Side-chain swaps in a minibinder against a BON domain-containing protein

The target, from a BON domain-containing protein of a Chloroflexota bacterium: MKEPNDYAGEHLRDQLIHDPRLHEQDLTVRVEETRVTVGGRVSTPERQRAVTLAAQELMPGKEIANETVVVAQDEPEPGGDERMA

The starting minibinder, 79 residues long: GSARLSPDEEAFNRFYYLNPAGRRAYDRLEREAFERLPSAEKLRAFFLRVYELIRRVEAGMSLDDFEREARAAMREILA

Structure prediction before any mutation:
């Protein structure tokens, strides 16, 4: 029993991208027997948290693994001292 | 459907991604909402209200009024 349900993943992804708390269309979702993994890019830490909240609401009883990354509007380069603006 | 954005979502994309002042205002409100609203239900209610306000900004509401109305909605939802 290890075939993830791709229909469940696609359905959950669809519900997440239309959640008014998220506003993120670049999400990926994988549903497994006891876990849901959500990845992709989100614009703010708040939306990153909202991913977990929304997934918990939609898949109660699953462990939510939030693998999204926060990407700012013009994603600052990780350069340390040359950040500048 | 799942591949189509609603008019509210399309307006959000214009407000947030094409308008730096709009994005800054929204980011402040988003942070405040997540700090103050205690439940997923209240967060959802707030952001649905913000969709309405964004459409009003497109119709001429100022960003100052947008933030004022959004914070008023947040207080109503908290109460």
């Amino acid at each position: 029993m290890k075939e993830p349900n791709d229909y469940a993943g696609e359905h959950l992804r669809d519900q997440l991208i239309h959640d008014p708390r998220l506003h993120e269309q670049d999400l990926t979702v994988r549903v497994e027997e006891t876990r849901v993994t959500v990845g992709g890019r989100v614009s703010t830490p708040e939306r990153q948290r909202a991913v977990t909240l929304a997934a918990q609401e939609l898949m109660p009883g699953k462990e939510i693994a939030n693998e999204t990354v926060v990407v700012a509007q013009d994603e600052p380069e990780p350069g340390g001292d040359e950040r500048m603006a | 459907g799942s591949a189509r954005l609603s008019p509210d979502e399309e307006a959000f994309n214009r407000f947030y991604y094409l308008n730096p002042a709009g994005r800054r205002a929204y980011d402040r409100l988003e942070r405040e909402a997540f700090e103050r609203l205690p439940s997923a239900e209240k967060l959802r209610a707030f952001f649905l209200r913000v969709y309405e306000l964004i459409r009003r900004v497109e119709a001429g509401m100022s960003l100052d009024d947008f933030e004022r109305e959004a914070r008023a909605a947040m207080r109503e939802i908290l109460a």

The site combines a target loop carrying Pro20, Arg21 and His23 with a second target stretch, Ser43 to Glu57, that runs from loop into helix. The binder faces it with helices 1, 2 and 3. Every structure and binding effect described here is predicted by computation rather than measured.

Each trial is compared with the reference, the best design so far. Target residues are labelled as such; all others belong to the binder.

1. It would seem that p.Phe15Leu/p.Ile77Val leaves predicted affinity higher. Neither position, in helices 1 and 4, has a steady target contact before or after, and Arg23 loses its packing against target Gln73. The contacts do not explain the gain. Both swaps enter the reference.

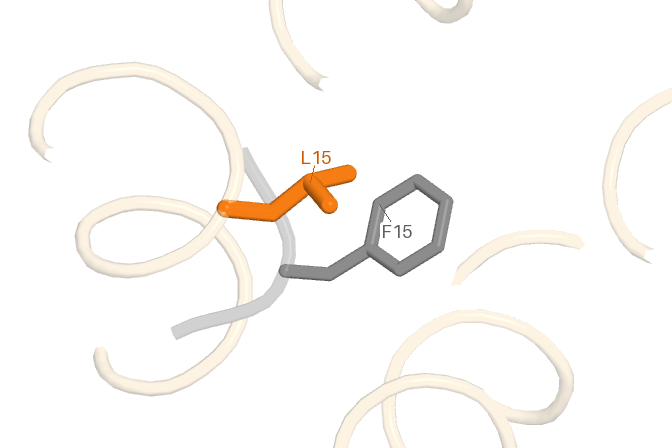
The p.Phe15Leu swap, with no target residue near enough to draw; close-ups show old side chains in gray, new ones in orange and target residues in blue. These views use one predicted model apiece and draw its polar contacts as dashes; the text goes by what most predictions agree on, which may be fewer bonds.

2. Applied to the reference, p.Glu9His/p.Phe12Tyr strongly disfavors modelled binding. In helix 1, Glu9 packs against and hydrogen-bonds to target His18; His9 instead bonds to the backbone of target Ile17 and rests on target His23. Tyr12 keeps the ring contact with target His23 and gains a hydrogen bond to target Arg47, while Tyr16 loses its own. New hydrogen bonds evidently need not repay lost ones.

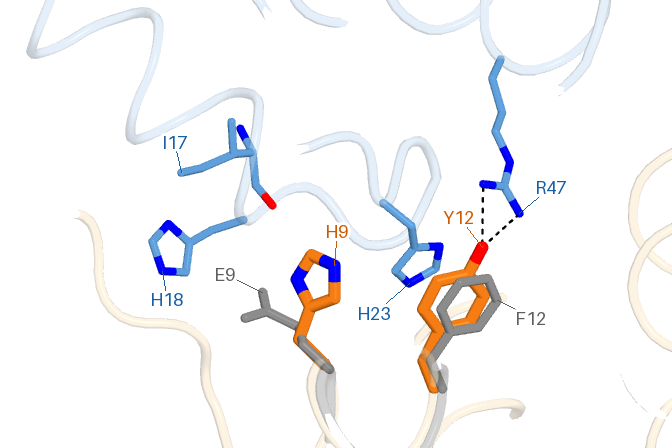
The p.Glu9His/p.Phe12Tyr swaps with target Ile17, His18, His23 and Arg47.

3. If p.Gly1Ser/p.Ser2Asn were made, binding is predicted to improve. Ser2 only grazes target Asp14 and His18, and both new N-terminal residues merely brush target Asp14. Elsewhere, Arg23 regains its packing against target Gln73, which may contribute. Both swaps are carried forward.

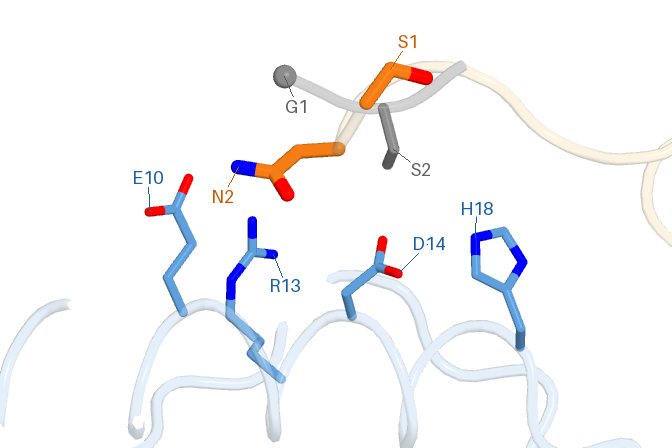
The p.Gly1Ser/p.Ser2Asn swaps with target Glu10, Arg13, Asp14 and His18.

4. The prediction for p.Arg4Phe/p.Phe34Tyr is that the design binds far worse. Loop position 4 skims target His18 either way, and both rings at position 34, in helix 2, lie against target Glu46 and Ala50. The added hydroxyl may be costly to bury, but the unchanged contacts leave the cause open.

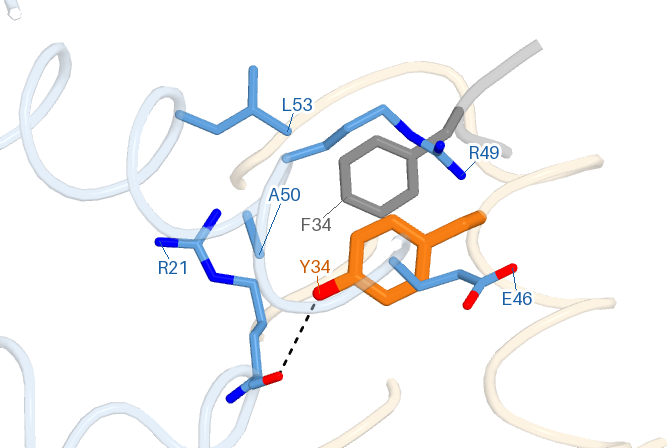
The p.Phe34Tyr swap with target Glu46, Arg49 and Ala50.

5. Grafting p.Arg23Asn/p.Arg31Asn/p.Tyr51Phe onto the reference greatly loosens its predicted grip. In helix 2, Arg23 meets target Gln73 and Arg31 grazes target Glu46; in helix 3, Tyr51 covers target Pro20 and His23. The variant, lacking two positive charges and a hydroxyl, cannot be placed reliably, so its contacts are unknown.

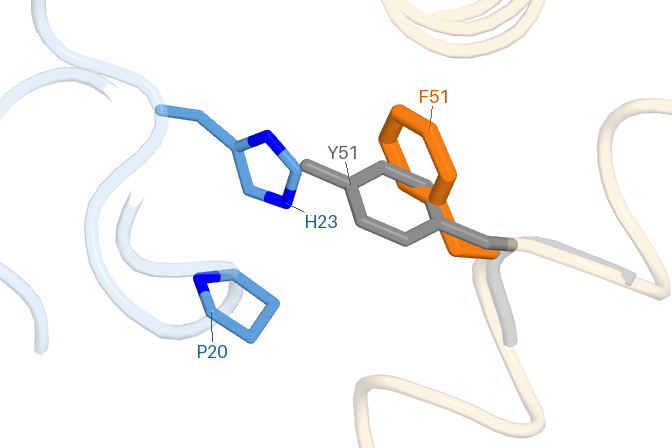
An overlay of p.Tyr51Phe with target Pro20 and His23.

6. If the binder is edited by p.Asn2Phe/p.Phe12Ile, it is expected to bind much less strongly. Asn2 hardly reaches target Asp14, whereas Phe12 packs against target His23. No dependable pose emerges. Losing a flat ring beside the histidine is a plausible cause, though that swap is not tested alone.

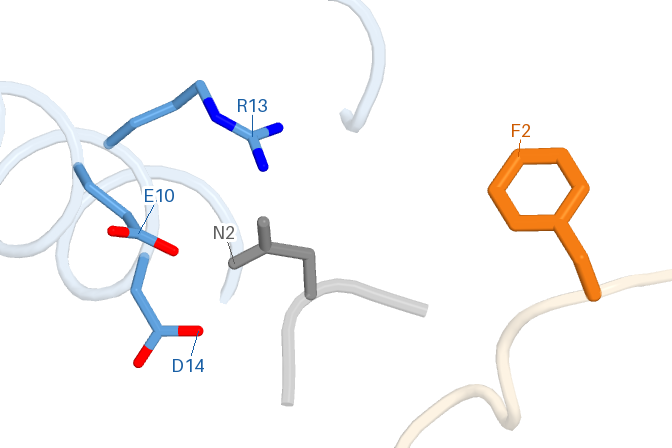
An overlay of p.Asn2Phe with target Glu10, Arg13 and Asp14.

7. It would seem that p.Phe34Ile/p.Leu48Ile leaves computed affinity far lower. Phe34 lies on target Glu46 and Ala50, and Leu48, in helix 3, on target Pro20; the variant's placement is uncertain. Isoleucine is also hydrophobic but branches next to the backbone, suggesting that shape matters as well as greasiness.

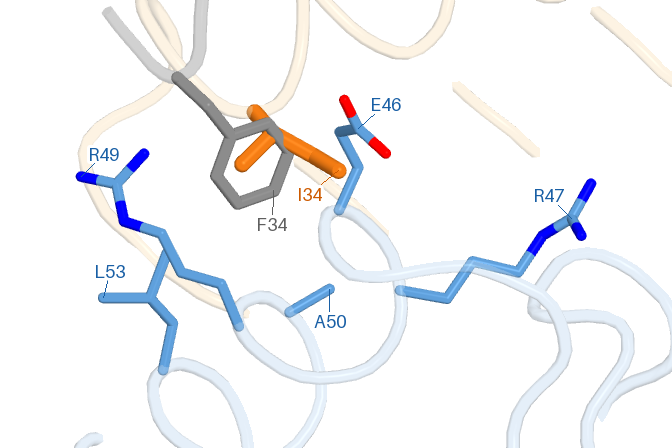
The p.Phe34Ile swap with target Glu46, Ala50 and Leu53.

8. Applied to the reference, p.Asn13Lys/p.Leu48Asp heavily disfavors predicted binding. Asn13, in helix 1, only brushes target Gln25, while Leu48 gives target Pro20 a nonpolar partner. A carboxylate would probably suit that proline ring poorly, but there is no trustworthy pose to confirm it.

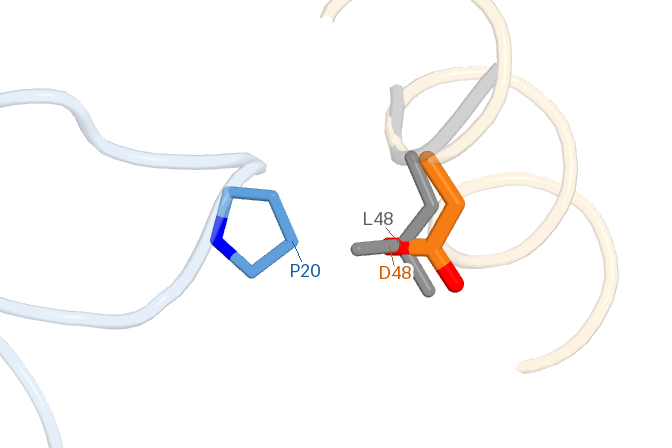
An overlay of p.Leu48Asp with target Pro20.

9. If p.Glu9Met/p.Glu30Asp were made, modelled binding would be badly compromised. Glu9 hydrogen-bonds to target His18. Glu30, in helix 2, hydrogen-bonds to target Thr44 and forms a salt bridge with target Arg47. The variant has no settled pose; methionine lacks the carboxylate, and aspartate may hold it one carbon short of its partners.

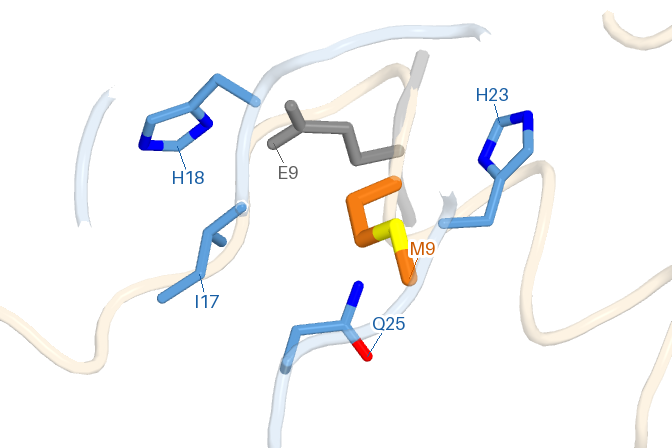
An overlay of p.Glu9Met with target Ile17, His18, His23 and Gln25.

10. The prediction for p.Asn13Gln/p.Phe34Ile is much poorer binding. The first swap lengthens an amide that scarcely meets target Gln25; the second removes the ring from target Glu46 and Ala50. New contacts cannot be assigned. Ile34 is shared with trial 7, making it the likelier, though unproven, cause.

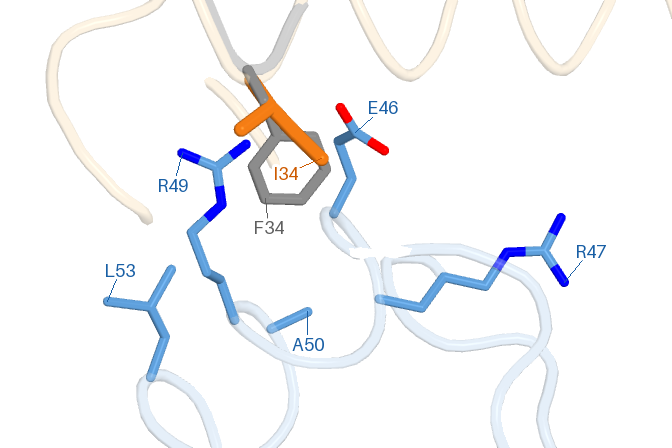
An overlay of p.Phe34Ile with target Glu46, Arg47 and Ala50.

11. Grafting p.Leu18Gly/p.Glu52Pro/p.Glu67Leu onto the reference improves its predicted grip. These positions, in a loop, helix 3 and helix 4 respectively, make no lasting target contact in either version. Glycine and proline alter backbone freedom, so the binder's own shape may be involved, but the contacts offer no explanation. All three swaps join the reference.

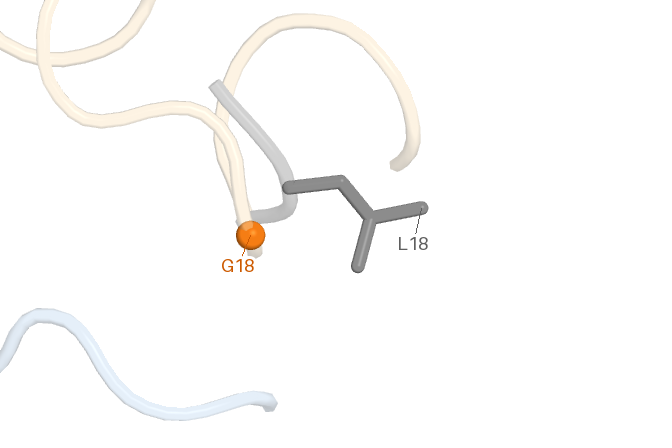
An overlay of p.Leu18Gly, with no target residue near enough to draw.

12. If the binder is edited by p.Tyr26Asn/p.Phe47Trp, it is expected to bind far less strongly. Tyr26, in helix 2, lightly touches target Pro20, His23 and Arg47; Asn26 reaches only the last. In helix 3, Trp47 covers target Pro20 and Arg21 as Phe47 does. Phe12 gains packing against target Arg47 and Tyr51 a hydrogen bond to target His23, yet these do not compensate. A gap at position 26 or crowding at 47 could be responsible.

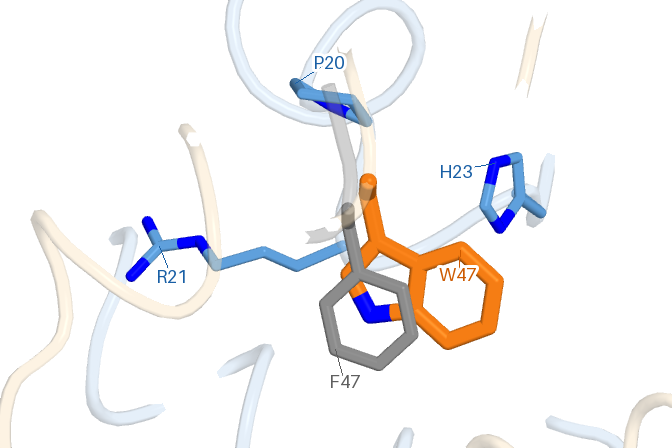
The p.Phe47Trp swap with target Pro20, Arg21 and His23.

13. It would seem that p.Asn2Thr/p.Phe34Asn leaves predicted affinity much lower. Position 2 has no steady partner either way. Asn34 stays against target Glu46 and adds a hydrogen bond to target Arg49, but loses target Ala50, and the pose shifts. A small polar group appears a poor substitute for the ring's broad surface.

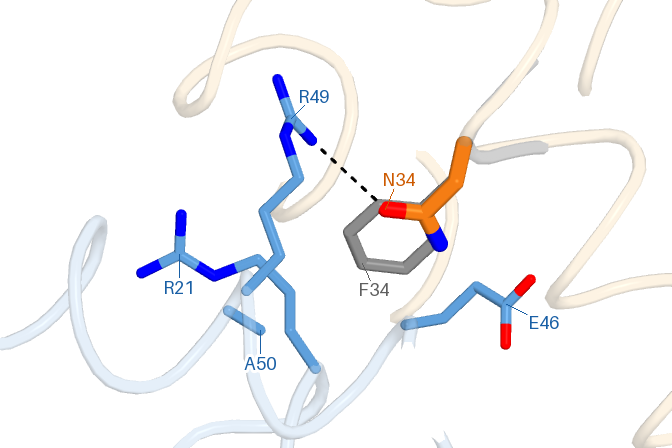
The p.Phe34Asn swap with target Glu46, Arg49 and Ala50.

14. Applied to the reference, p.Glu9Asp/p.Arg44Phe/p.Leu48Phe sharply disfavors computed binding. Arg44, in helix 3, lies along target Arg21 despite their like charges and forms a salt bridge with target Glu57, which phenylalanine cannot do. The other swaps shorten the partner of target His18 and enlarge one of target Pro20. No reliable pose results, and the three effects cannot be separated.

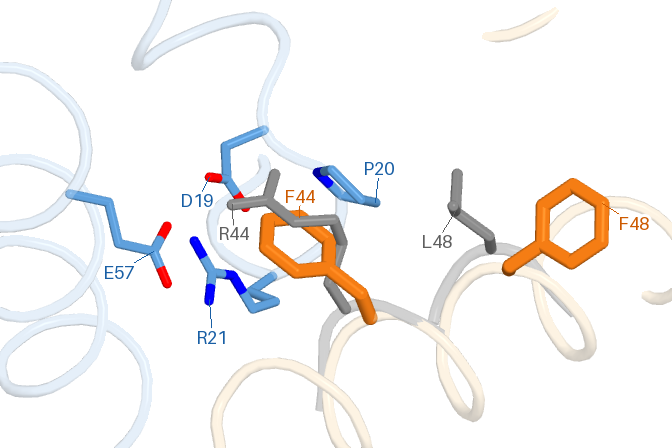
An overlay of p.Arg44Phe/p.Leu48Phe with target Pro20, Arg21 and Glu57.

15. If p.Ser1Ala/p.Leu43Ile were made, predicted binding would be compromised. Position 1 has no steady target contact, and both side chains at position 43, in helix 3, pack against target Arg21. Isoleucine may fit less snugly, but the contacts show no difference.

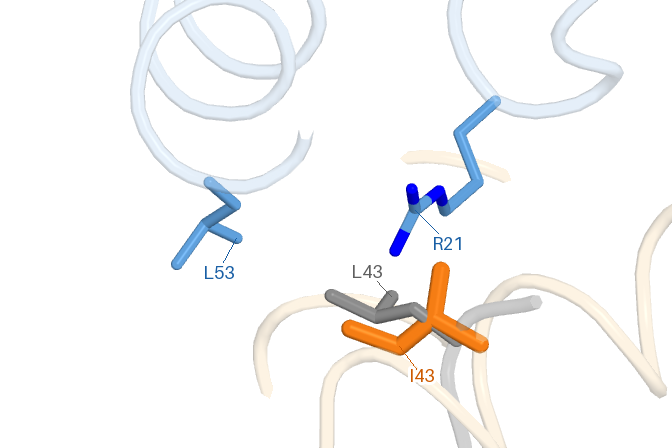
The p.Leu43Ile swap with target Arg21 and Leu53.

16. The prediction for p.Glu30Thr/p.Tyr51Val is far weaker binding. The variant's position is unresolved. Threonine cannot reproduce the salt bridge from Glu30 to target Arg47, and valine is probably too small to span target Pro20 and His23 as Tyr51 does.

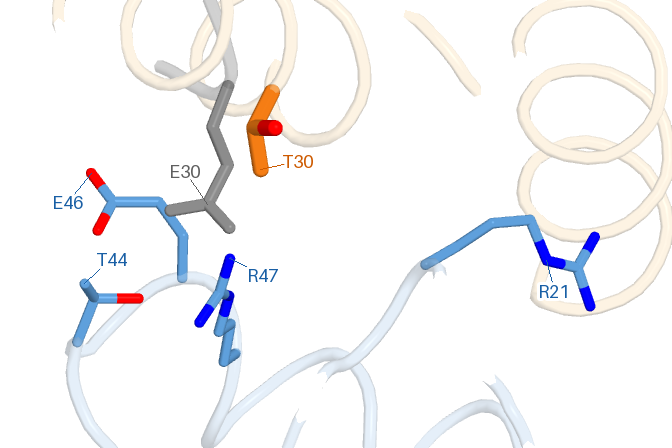
The p.Glu30Thr swap with target Thr44, Glu46 and Arg47.

17. Grafting p.Ala3Pro/p.Glu30Leu onto the reference greatly loosens its modelled grip. Loop residue Ala3 only skims target Asp14, Ile17 and His18. Leu30 would remove a like charge near target Glu46, but also the polar links to target Thr44 and Arg47. No convincing pose appears. With trials 9 and 16, this suggests that position 30 needs both charge and reach.

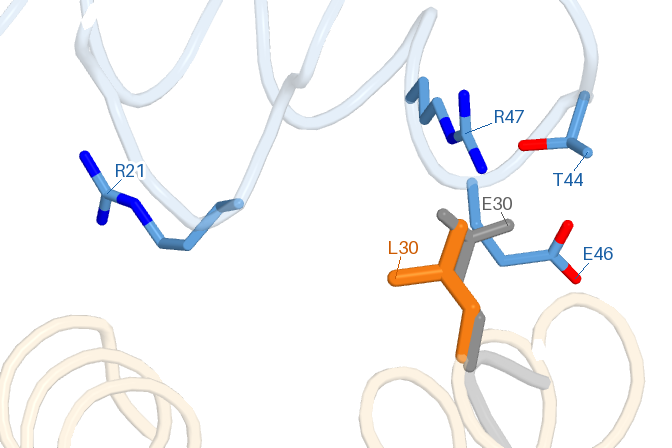
An overlay of p.Glu30Leu with target Thr44, Glu46 and Arg47.

18. If the binder is edited by p.Tyr26Asn/p.Leu43Gln, it is expected to bind much less strongly. Amides replace both the ring near target Pro20, His23 and Arg47 and the leucine against target Arg21. Lost nonpolar surface may be the cause, although the new contacts cannot be determined.

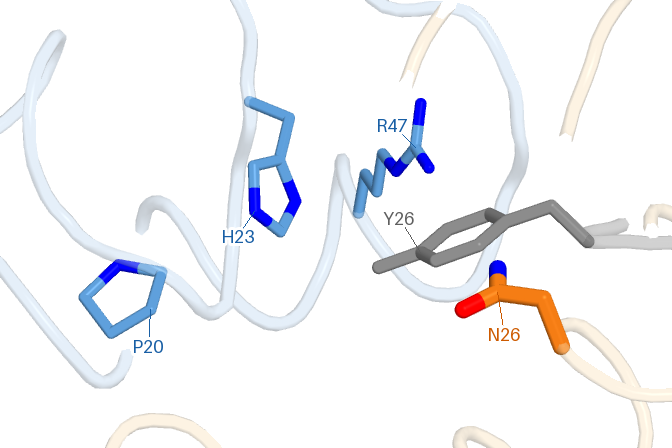
The p.Tyr26Asn swap with target Pro20, His23 and Arg47.

19. It would seem that p.Arg23Ile/p.Tyr26His leaves predicted affinity far lower. The swaps shorten the side chain that reaches target Gln73 and shrink the ring near target Pro20, His23 and Arg47; the resulting pose is uncertain. Tyr26 may matter more than its light contacts imply, though it is never swapped alone.

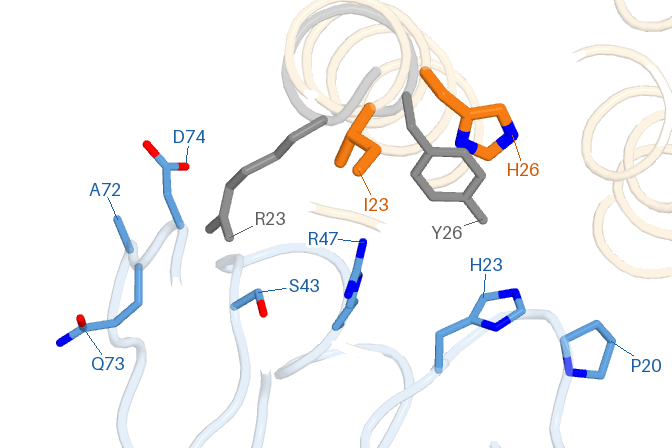
An overlay of p.Arg23Ile/p.Tyr26His with target Pro20, His23, Arg47 and Gln73.

The best design is the reference from trial 11, which carries the swaps of trials 1, 3 and 11 and is predicted to bind far better than the start.

Its sequence: SNARLSPDEEAFNRLYYGNPAGRRAYDRLEREAFERLPSAEKLRAFFLRVYPLIRRVEAGMSLDDFLREARAAMREVLA

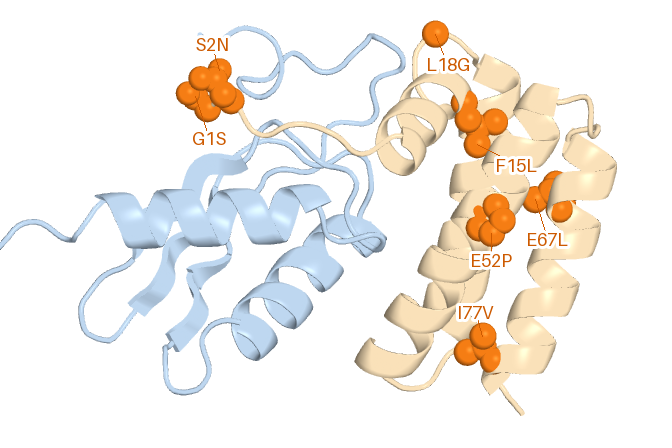
The final complex, with the target pale blue, the binder pale orange and side chains that differ from the start as orange spheres.

What does this target want from a binder? The predictions favor nonpolar and aromatic cover for its loop: Phe47, Leu48 and Tyr51 on target Pro20, Leu43 and Phe47 along target Arg21, and Phe12 and Tyr51 against target His23, with Tyr26 nearby. On the second stretch, they favor Phe34 against target Glu46 and Ala50. Tyr16, never swapped, packs against target Ser43 and Arg47.

They also favor long charged side chains with specific partners: Glu9 for target His18, Glu30 for target Thr44 and Arg47, and Arg44 for target Glu57. In the final model, Asp27 also forms a salt bridge with target Arg47, and the Ala40 backbone hydrogen-bonds to target Arg21.

Because swaps always come in groups, each preference is an inference. Taken together, the predictions argue against shortening or neutralizing those charged residues, altering the contacting rings, or giving the interface leucines a different shape or polarity. They favor preserving this face and varying positions with little or no target contact.